Q: A phenylalanine on a target helix meets both chains of this antibody Fv. The target is a MarR-family transcriptional regulator from Negativicutes, or one domain of it.

Target: MEKTDTVVHQLYQTTRIITKEINRLLEQYELHSSEWTVIASIKEKGVVSQIVLAEHLNIEPSAISKSLISLEKKGLIQREEGLDKREKRVSLTEKAMGLYPTWEHIVKQHRNQLLQGVSAEKLDDLFLTLKTIFFNAQNITKS

Starting antibody: VH: EVKLLESGGGLVKPGGSLKLSCTASGISLSSQLLSWVRQIPEKRLEWVASIVNPTIIQYPDSVAGRFTISRDNVRNILYLQMSSLRSEDTALYYCARLDYLDYWGQGTLVTVSS VL: DIVMTQAAFSNPVTLGTSASISCRSTKSSFLFSPWNLIYWYLQKPGQSPQLLIYQNSNRASGVPNRFSSSGSGTDFTLRISRVEAEDVGVYYCAQEEQFQFTFGGGTKLEIK

Structure prediction before any mutation:
């Protein structure tokens, strides 16, 4: 088995198991990991458009639209009125802002557990390696 | 100890060419992400080239098409080939490790003047 | 395109007091963005730039804990508690996206 095949396979497997556990941990709040990712991005950006979220998160426009519909039904996001009504902009509701510290704590604790035994130097190397792979993946799409 | 040393700077006329070198010791360039950054003396820093690998090479619009970054992994040297030089290219040129730009050389001065 | 804005001078500070240096970017630094992160550098007189802060808030090796960074989105601040004479120099913020760095114009820290 080639090292390149092994590394890419391991990356997919690692991502899947992380996602599975986050889904389990957030289940009691009826929150999916994909919805958490959208909430976190809105929290960080404030008022943000659906287009910006899709680009930022590297997900299909239809997938982001489904997440926003689900979050709106849960009362976790709201449509932001603005100067340009052609731009669909969203923000977190007071309900979401109130629950956010609880969700963030759960996700941060899981992340701390995942990274046990990984030195700061190894994390820096891993980050740069993933950044290189990400850039290559984008350039393949653009060529 | 990692040490980066730039050389090849000097006086050149507008429209001319110059090749800068950056020799490295204490580190193998074959596994490194590398860049060139320039500074007009006591003024703003400007990134001018990055090389991650043969397929990831980046330049800002201000130098694209005129500058070429490359490296010789056997000799452990990073290069910056500059052509069609302009007076605004006058600067102190640093090589740096692209990893957060955490290691910098001392710089080599390029002066473009008639 | 990213533009990083800094004031050219800080207010002069007395040794032992705190200083703050502000930086504003036209593009937000986000956790889930395609890897655009904030960095701080110090250039002491006659020296090459040295890294102080990487990836928004991580202190580089050997940098005293009196240096810290805060802020999010587009507004960032480098704070220096108990300023020392050796802190004199020009402080640059930078934003990196996909191996392309954009530097602020630099802020000169002056001692009264």
């Amino acid at each position: 088995m080639e090292k390149t095949d092994t590394v890419v396979h391991q990356l997919y497997q690692t991502t899947r198991i992380i996602t599975k556990e986050i889904n389990r941990l957030l289940e009691q709040y009826e929150l999916h990991s994909s919805e958490w990712t959208v909430i976190a991005s809105i929290k960080e950006k404030g008022v943000v458009s659906q287009i910006v979220l899709a680009e930022h998160l590297n997900i299909e426009p239809s997938a982001i639209s489904k997440s926003l519909i689900s979050l709106e039904k849960k009362g976790l996001i709201q449509r932001e009125e603005g100067l340009d009504k052609r731009e669909k902009r969203v923000s977190l509701t007071e309900k979401a802002m109130g629950l956010y510290p609880t969700w963030e704590h759960i996700v941060k604790q899981h992340r701390n557990q995942l990274l046990q035994g990984v030195s700061a130097e190894k994390l820096d190397d891993l980050f740069l390696t993933l950044k290189t792979i990400f850039f290559n993946a984008q350039n393949i799409t653009k060529s | 100890e990692v040490k980066l040393l730039e050389s090849g700077g000097g006086l050149v006329k507008p429209g001319g060419s110059l090749k800068l070198s950056c020799t490295a010791s204490g580190i193998s360039l074959s596994s490194q992400l590398l860049s060139w950054v320039r500074q007009i003396p006591e003024k703003r820093l400007e990134w001018v080239a990055s090389i991650v690998n043969p397929t990831i090479i980046q330049y800002p619009d201000s130098v694209a098409g005129r500058f070429t970054i490359s490296r010789d992994n056997v000799r452990n040297i990073l290069y910056l080939q500059m052509s069609s030089l302009r007076s605004e290219d006058t600067a102190l040129y640093y090589c740096a490790r692209l990893d957060y730009l955490d290691y910098w050389g001392q710089g080599t001065l390029v002066t473009v003047s008639s | 395109d990213i533009v990083m804005t800094q004031a050219a001078f800080s207010n002069p500070v007395t040794l032992g007091t705190s200083a703050s240096i502000s930086c504003r970017s036209t593009k937000s630094s986000f956790l889930f963005s395609p890897w655009n992160l904030i960095y701080w550098y110090l250039q002491k007189p006659g020296q090459s730039p040295q890294l102080l802060i990487y990836q928004n808030s991580n202190r580089a090796s050997g940098v005293p804990n009196r240096f810290s960074s805060s802020g999010s989105g587009t507004d960032f601040t480098l704070r220096i508690s108990r300023v020392e004479a050796e802190d004199v120099g020009v402080y640059y913020c930078a934003q990196e996206e996909q191996f392309q760095f954009t530097f602020g114009g630099g802020t000169k820290l002056e001692i009264k």

How are the swaps judged?

A: Structures and the effect of every swap are inferred from predictions, not measured. Each mutant is compared with the template, the best design so far. Numbering runs sequentially along each chain, making that phenylalanine target F135.

Q: Heavy-chain D102 has no stable target contact; light-chain F30 touches target E44, K45 and H56. Is D102N/F30W predicted to bind worse than the start?

A: No, far better, and it becomes the template. W30 keeps those neighbours and adds target S41, while N102 stays unengaged. The larger ring may fill the site better, though the swaps cannot be separated.

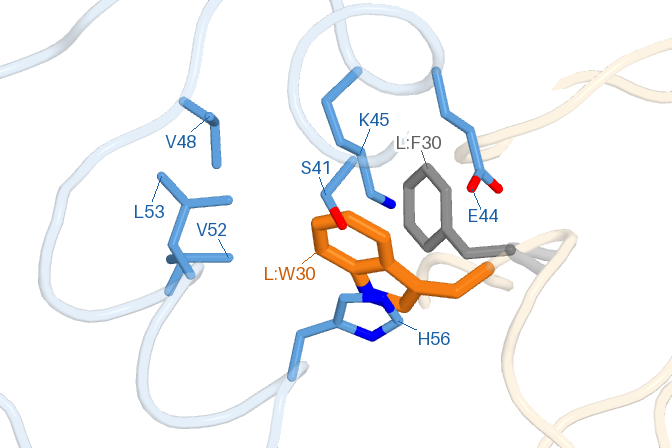
Light-chain F30W near target S41, E44, K45 and H56, with the old side chain gray, the new orange and the target blue. These views use one predicted model apiece and draw its polar contacts as dashes; a bond that most other predictions lack is treated as absent in the text.

Q: Light-chain L31 hydrogen-bonds through its backbone to target E44; light-chain F99 lies against target L128, K131 and F135. Does L31M/F99S improve complementarity?

A: No, predicted binding worsens sharply. M31 keeps the bond and rests on E44, but S99 only grazes K131. Losing the aromatic ring is the likelier cause.

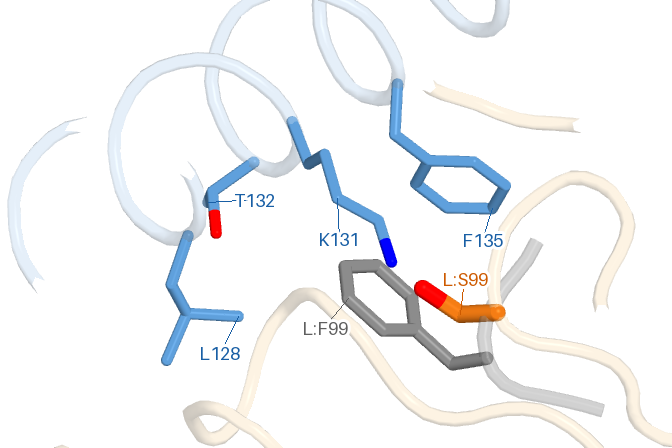
Light-chain F99S near target L128, K131, T132 and F135.

Q: Heavy-chain I56 touches target F135, and light-chain W35 touches target H56 and F134. Does I56V/W35I undermine the template?

A: No, it is predicted to build on it, and both swaps are kept. V56 still meets F135, and I35 retains only F134. Smaller side chains may let the loops settle, as light-chain F99 now reaches target T132.

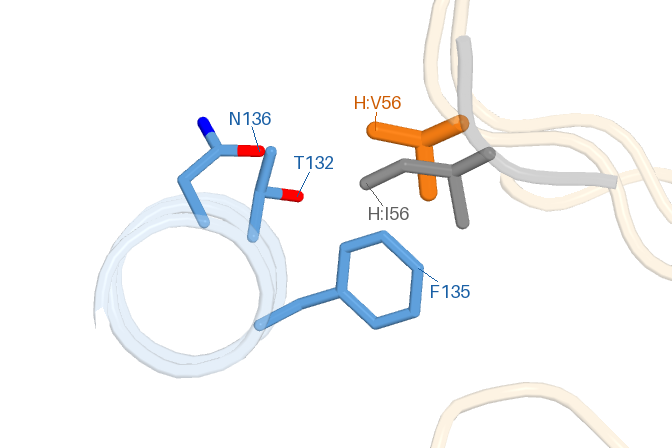
Heavy-chain I56V near target T132, F135 and N136.

Q: Light-chain L31 contacts target E44, and light-chain F99 spans target L128, K131, T132 and F135. What consequence does L31I/F99P have?

A: Modelled binding becomes much weaker. I31 keeps just the backbone bond, P99 makes no lasting contact, and the antibody shifts on the target. Proline removes the aromatic surface and may distort CDR-L3.

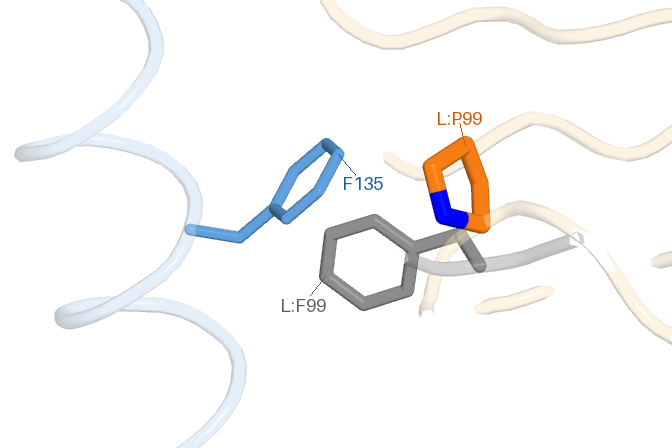
Light-chain F99P near target F135, with the old binder overlaid on the new pose.

Q: Light-chain W30 touches target S41, E44, K45, V52 and H56; light-chain Q55 touches target F127. How does predicted affinity change with W30N/Q55K?

A: It falls. K55 keeps F127 and gains a salt bridge to target D124, but N30 merely brushes its neighbours. The charge pair apparently cannot replace the broad indole surface.

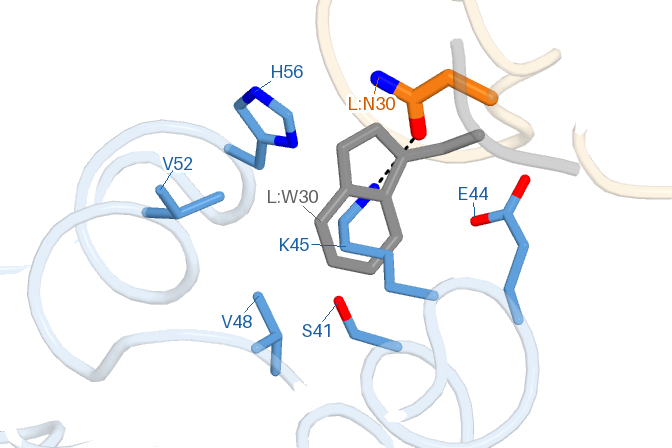
Light-chain W30N near target S41, E44, K45, V52 and H56.

Q: Heavy-chain S31, in CDR-H1, grazes target L128. Is S31V worse at binding than the template?

A: No, they are predicted to be comparable, so the template stands. Valine also scarcely reaches L128, probably burying too little surface to matter.

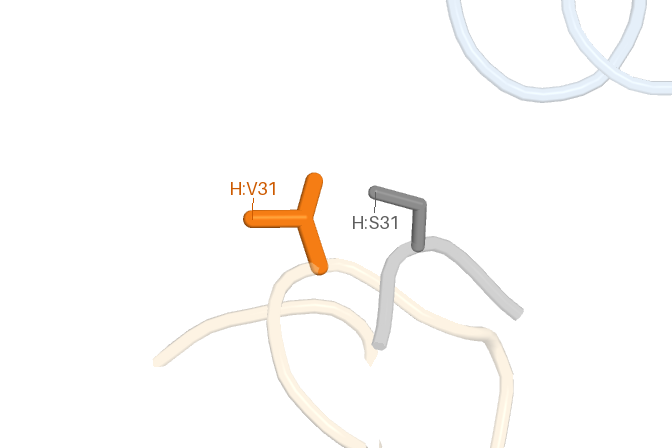
Heavy-chain S31V, with no target residue near enough to draw.

Q: Light-chain Q55, in CDR-L2, rests against target F127. Does Q55I improve complementarity?

A: No, predicted binding is essentially unchanged, and Q55 stays. Isoleucine meets the same ring, suggesting that either side chain supplies enough carbon surface. Contacts gained elsewhere bring no clear benefit.

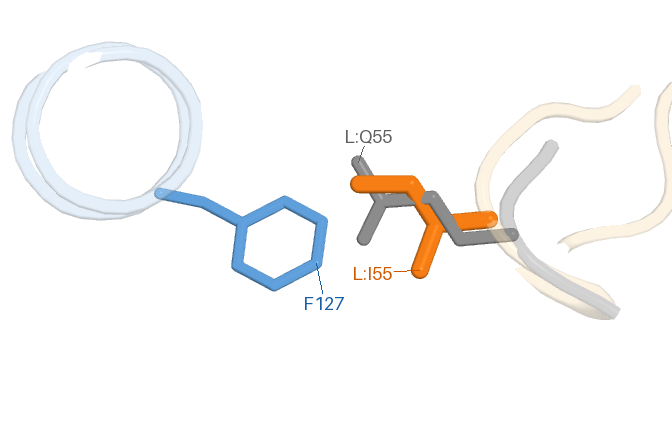
Light-chain Q55I beside target F127.

Q: Light-chain S29 makes a backbone hydrogen bond to target K45. Does S29V undermine what the template does well?

A: No, predicted binding improves, and this becomes the template. V29 loses the bond and only skims target E44 and K45, so the contacts do not explain the gain.

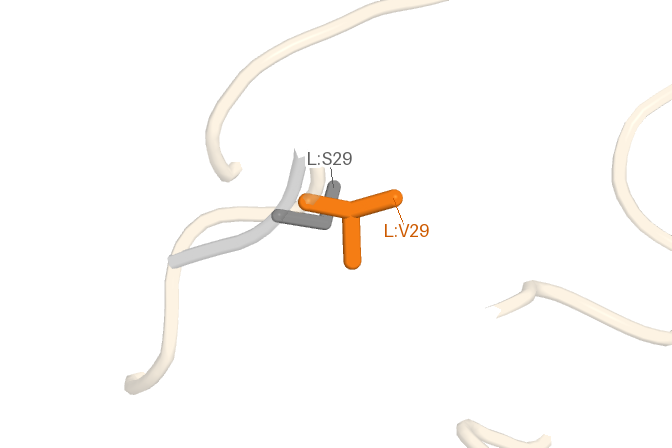
Light-chain S29V, with no target residue within drawing range.

Q: Light-chain I35 sits against target F134. What does I35L do to binding?

A: It is predicted to weaken. Leucine still meets F134, but light-chain L31 loses its packing against target E44. Moving the side chain's branch point may alter how CDR-L1 sits.

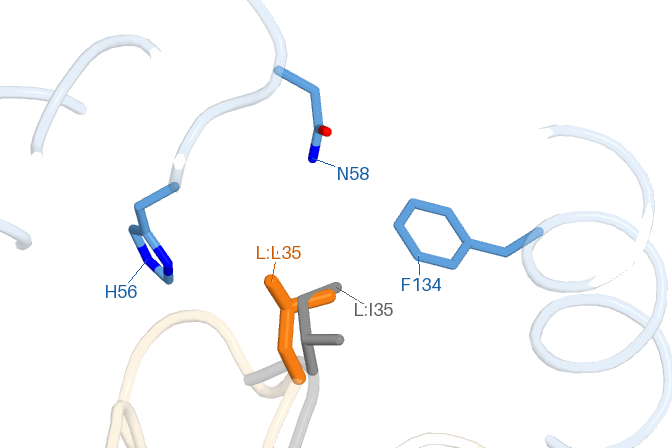
Light-chain I35L near target H56, N58 and F134.

Q: Light-chain S33 bonds through its backbone to target H56, and light-chain I35 touches target F134. Describe the change in predicted affinity with S33K/I35V.

A: It falls. K33 leans on H56 without the hydrogen bond, and V35 retains F134. Either the missing bond or valine's shorter reach could be responsible.

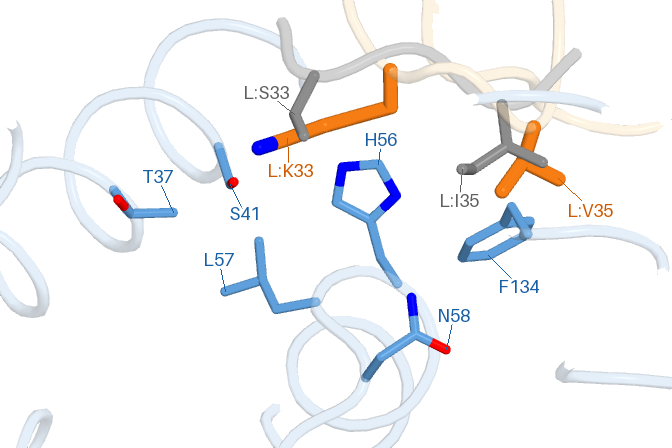
Light-chain S33K/I35V near target T37, S41, H56 and F134.

Q: Heavy-chain S28 has no lasting target contact; light-chain W30 touches target S41, K45, V52 and H56. Is S28T/W30F worse at binding?

A: Yes, it is predicted to be worse. T28 remains unengaged, and F30 loses S41. This again suggests that the larger ring fits better, although the swaps are paired here too.

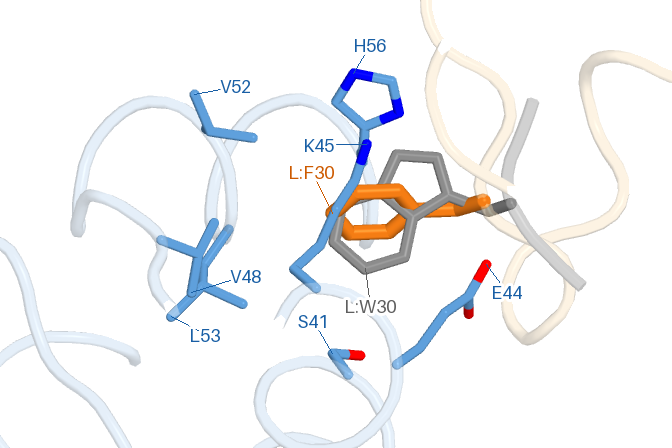
Light-chain W30F near target S41, K45, V52 and H56.

Q: Heavy-chain V56 touches target F135, and light-chain S28 hydrogen-bonds to target K45. Does V56Y/S28D improve complementarity?

A: No, computed binding worsens greatly. D28 forms a salt bridge with K45, but Y56 meets target T132 instead of F135, which heavy-chain Q58 also loses. Tyrosine may be too bulky here.

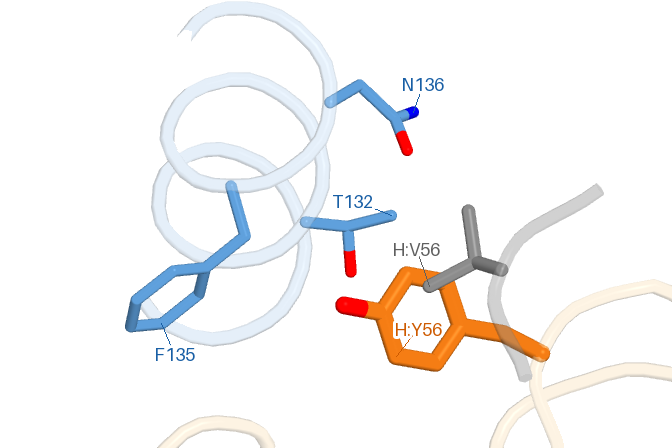
Heavy-chain V56Y near target T132, F135 and N136.

Q: Light-chain F32 touches target T37 and A40, with backbone bonds to target E44 and H56. Light-chain F99 covers target L128, K131, T132 and F135. Does F32I/F99Q undermine that fit?

A: Yes, severely, in the prediction. I32 keeps the bonds and trades T37 for E44, while Q99 hardly reaches K131 and F135. The lost ring at 99 is again a likely cause, though F32I may contribute.

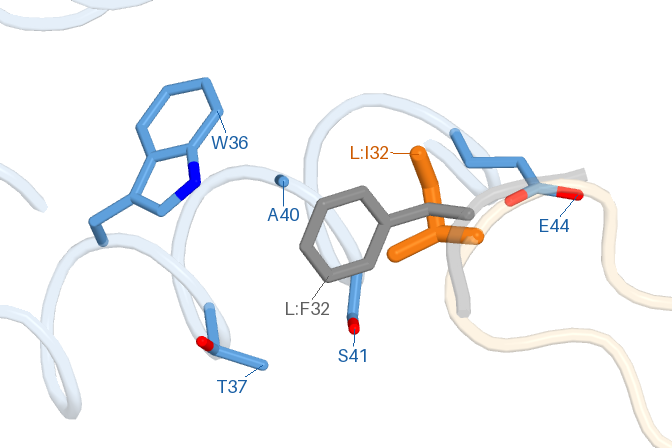
Light-chain F32I near target T37, A40 and E44.

Q: Heavy-chain Y100, in CDR-H3, lies against target D124 and L128 and hydrogen-bonds to target D125. What consequence does Y100K have?

A: Expected binding becomes weaker. K100 touches only D124 and forms no salt bridge. Tyrosine's ring and hydroxyl seem to suit this partly acidic, partly hydrophobic patch better than a flexible positive charge.

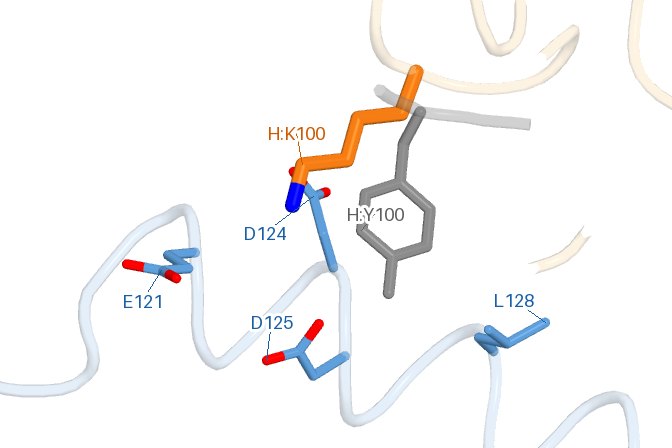
Heavy-chain Y100K near target E121, D124, D125 and L128.

Q: Which design is best overall?

A: The one carrying heavy-chain I56V/D102N and light-chain S29V/F30W/W35I. It is predicted to bind far better than the start, with a confidently modelled interface.

Its sequence: VH: EVKLLESGGGLVKPGGSLKLSCTASGISLSSQLLSWVRQIPEKRLEWVASIVNPTVIQYPDSVAGRFTISRDNVRNILYLQMSSLRSEDTALYYCARLDYLNYWGQGTLVTVSS VL: DIVMTQAAFSNPVTLGTSASISCRSTKSVWLFSPINLIYWYLQKPGQSPQLLIYQNSNRASGVPNRFSSSGSGTDFTLRISRVEAEDVGVYYCAQEEQFQFTFGGGTKLEIK

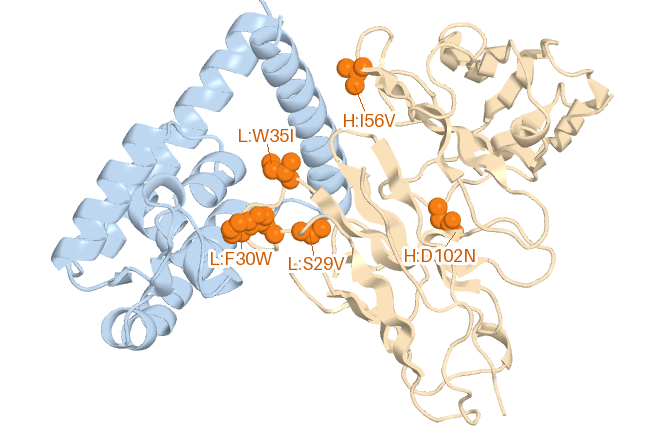
The final complex, with the target pale blue, the antibody pale orange and changed side chains as orange spheres.

Q: What does this target want from a binder?

A: The predictions favor aromatics on its helices: light-chain W30 against target S41, K45, V52 and H56, light-chain F99 between target L128 and F135, and heavy-chain Y100 by target D124 and D125. Of these, only Y100 is tested alone.

They also favor compact, beta-branched residues against the target's phenylalanines, with light-chain I35 on F134 and heavy-chain V56 on F135, plus valine at light-chain 29. The best design retains CDR-L1 backbone bonds to target E44 and H56, and light-chain E96's salt bridge to target K131.

They argue against small or polar replacements for those aromatics, leucine at light-chain 35 and probably bulk at heavy-chain 56. New salt bridges do not rescue the mutants that give up packing elsewhere.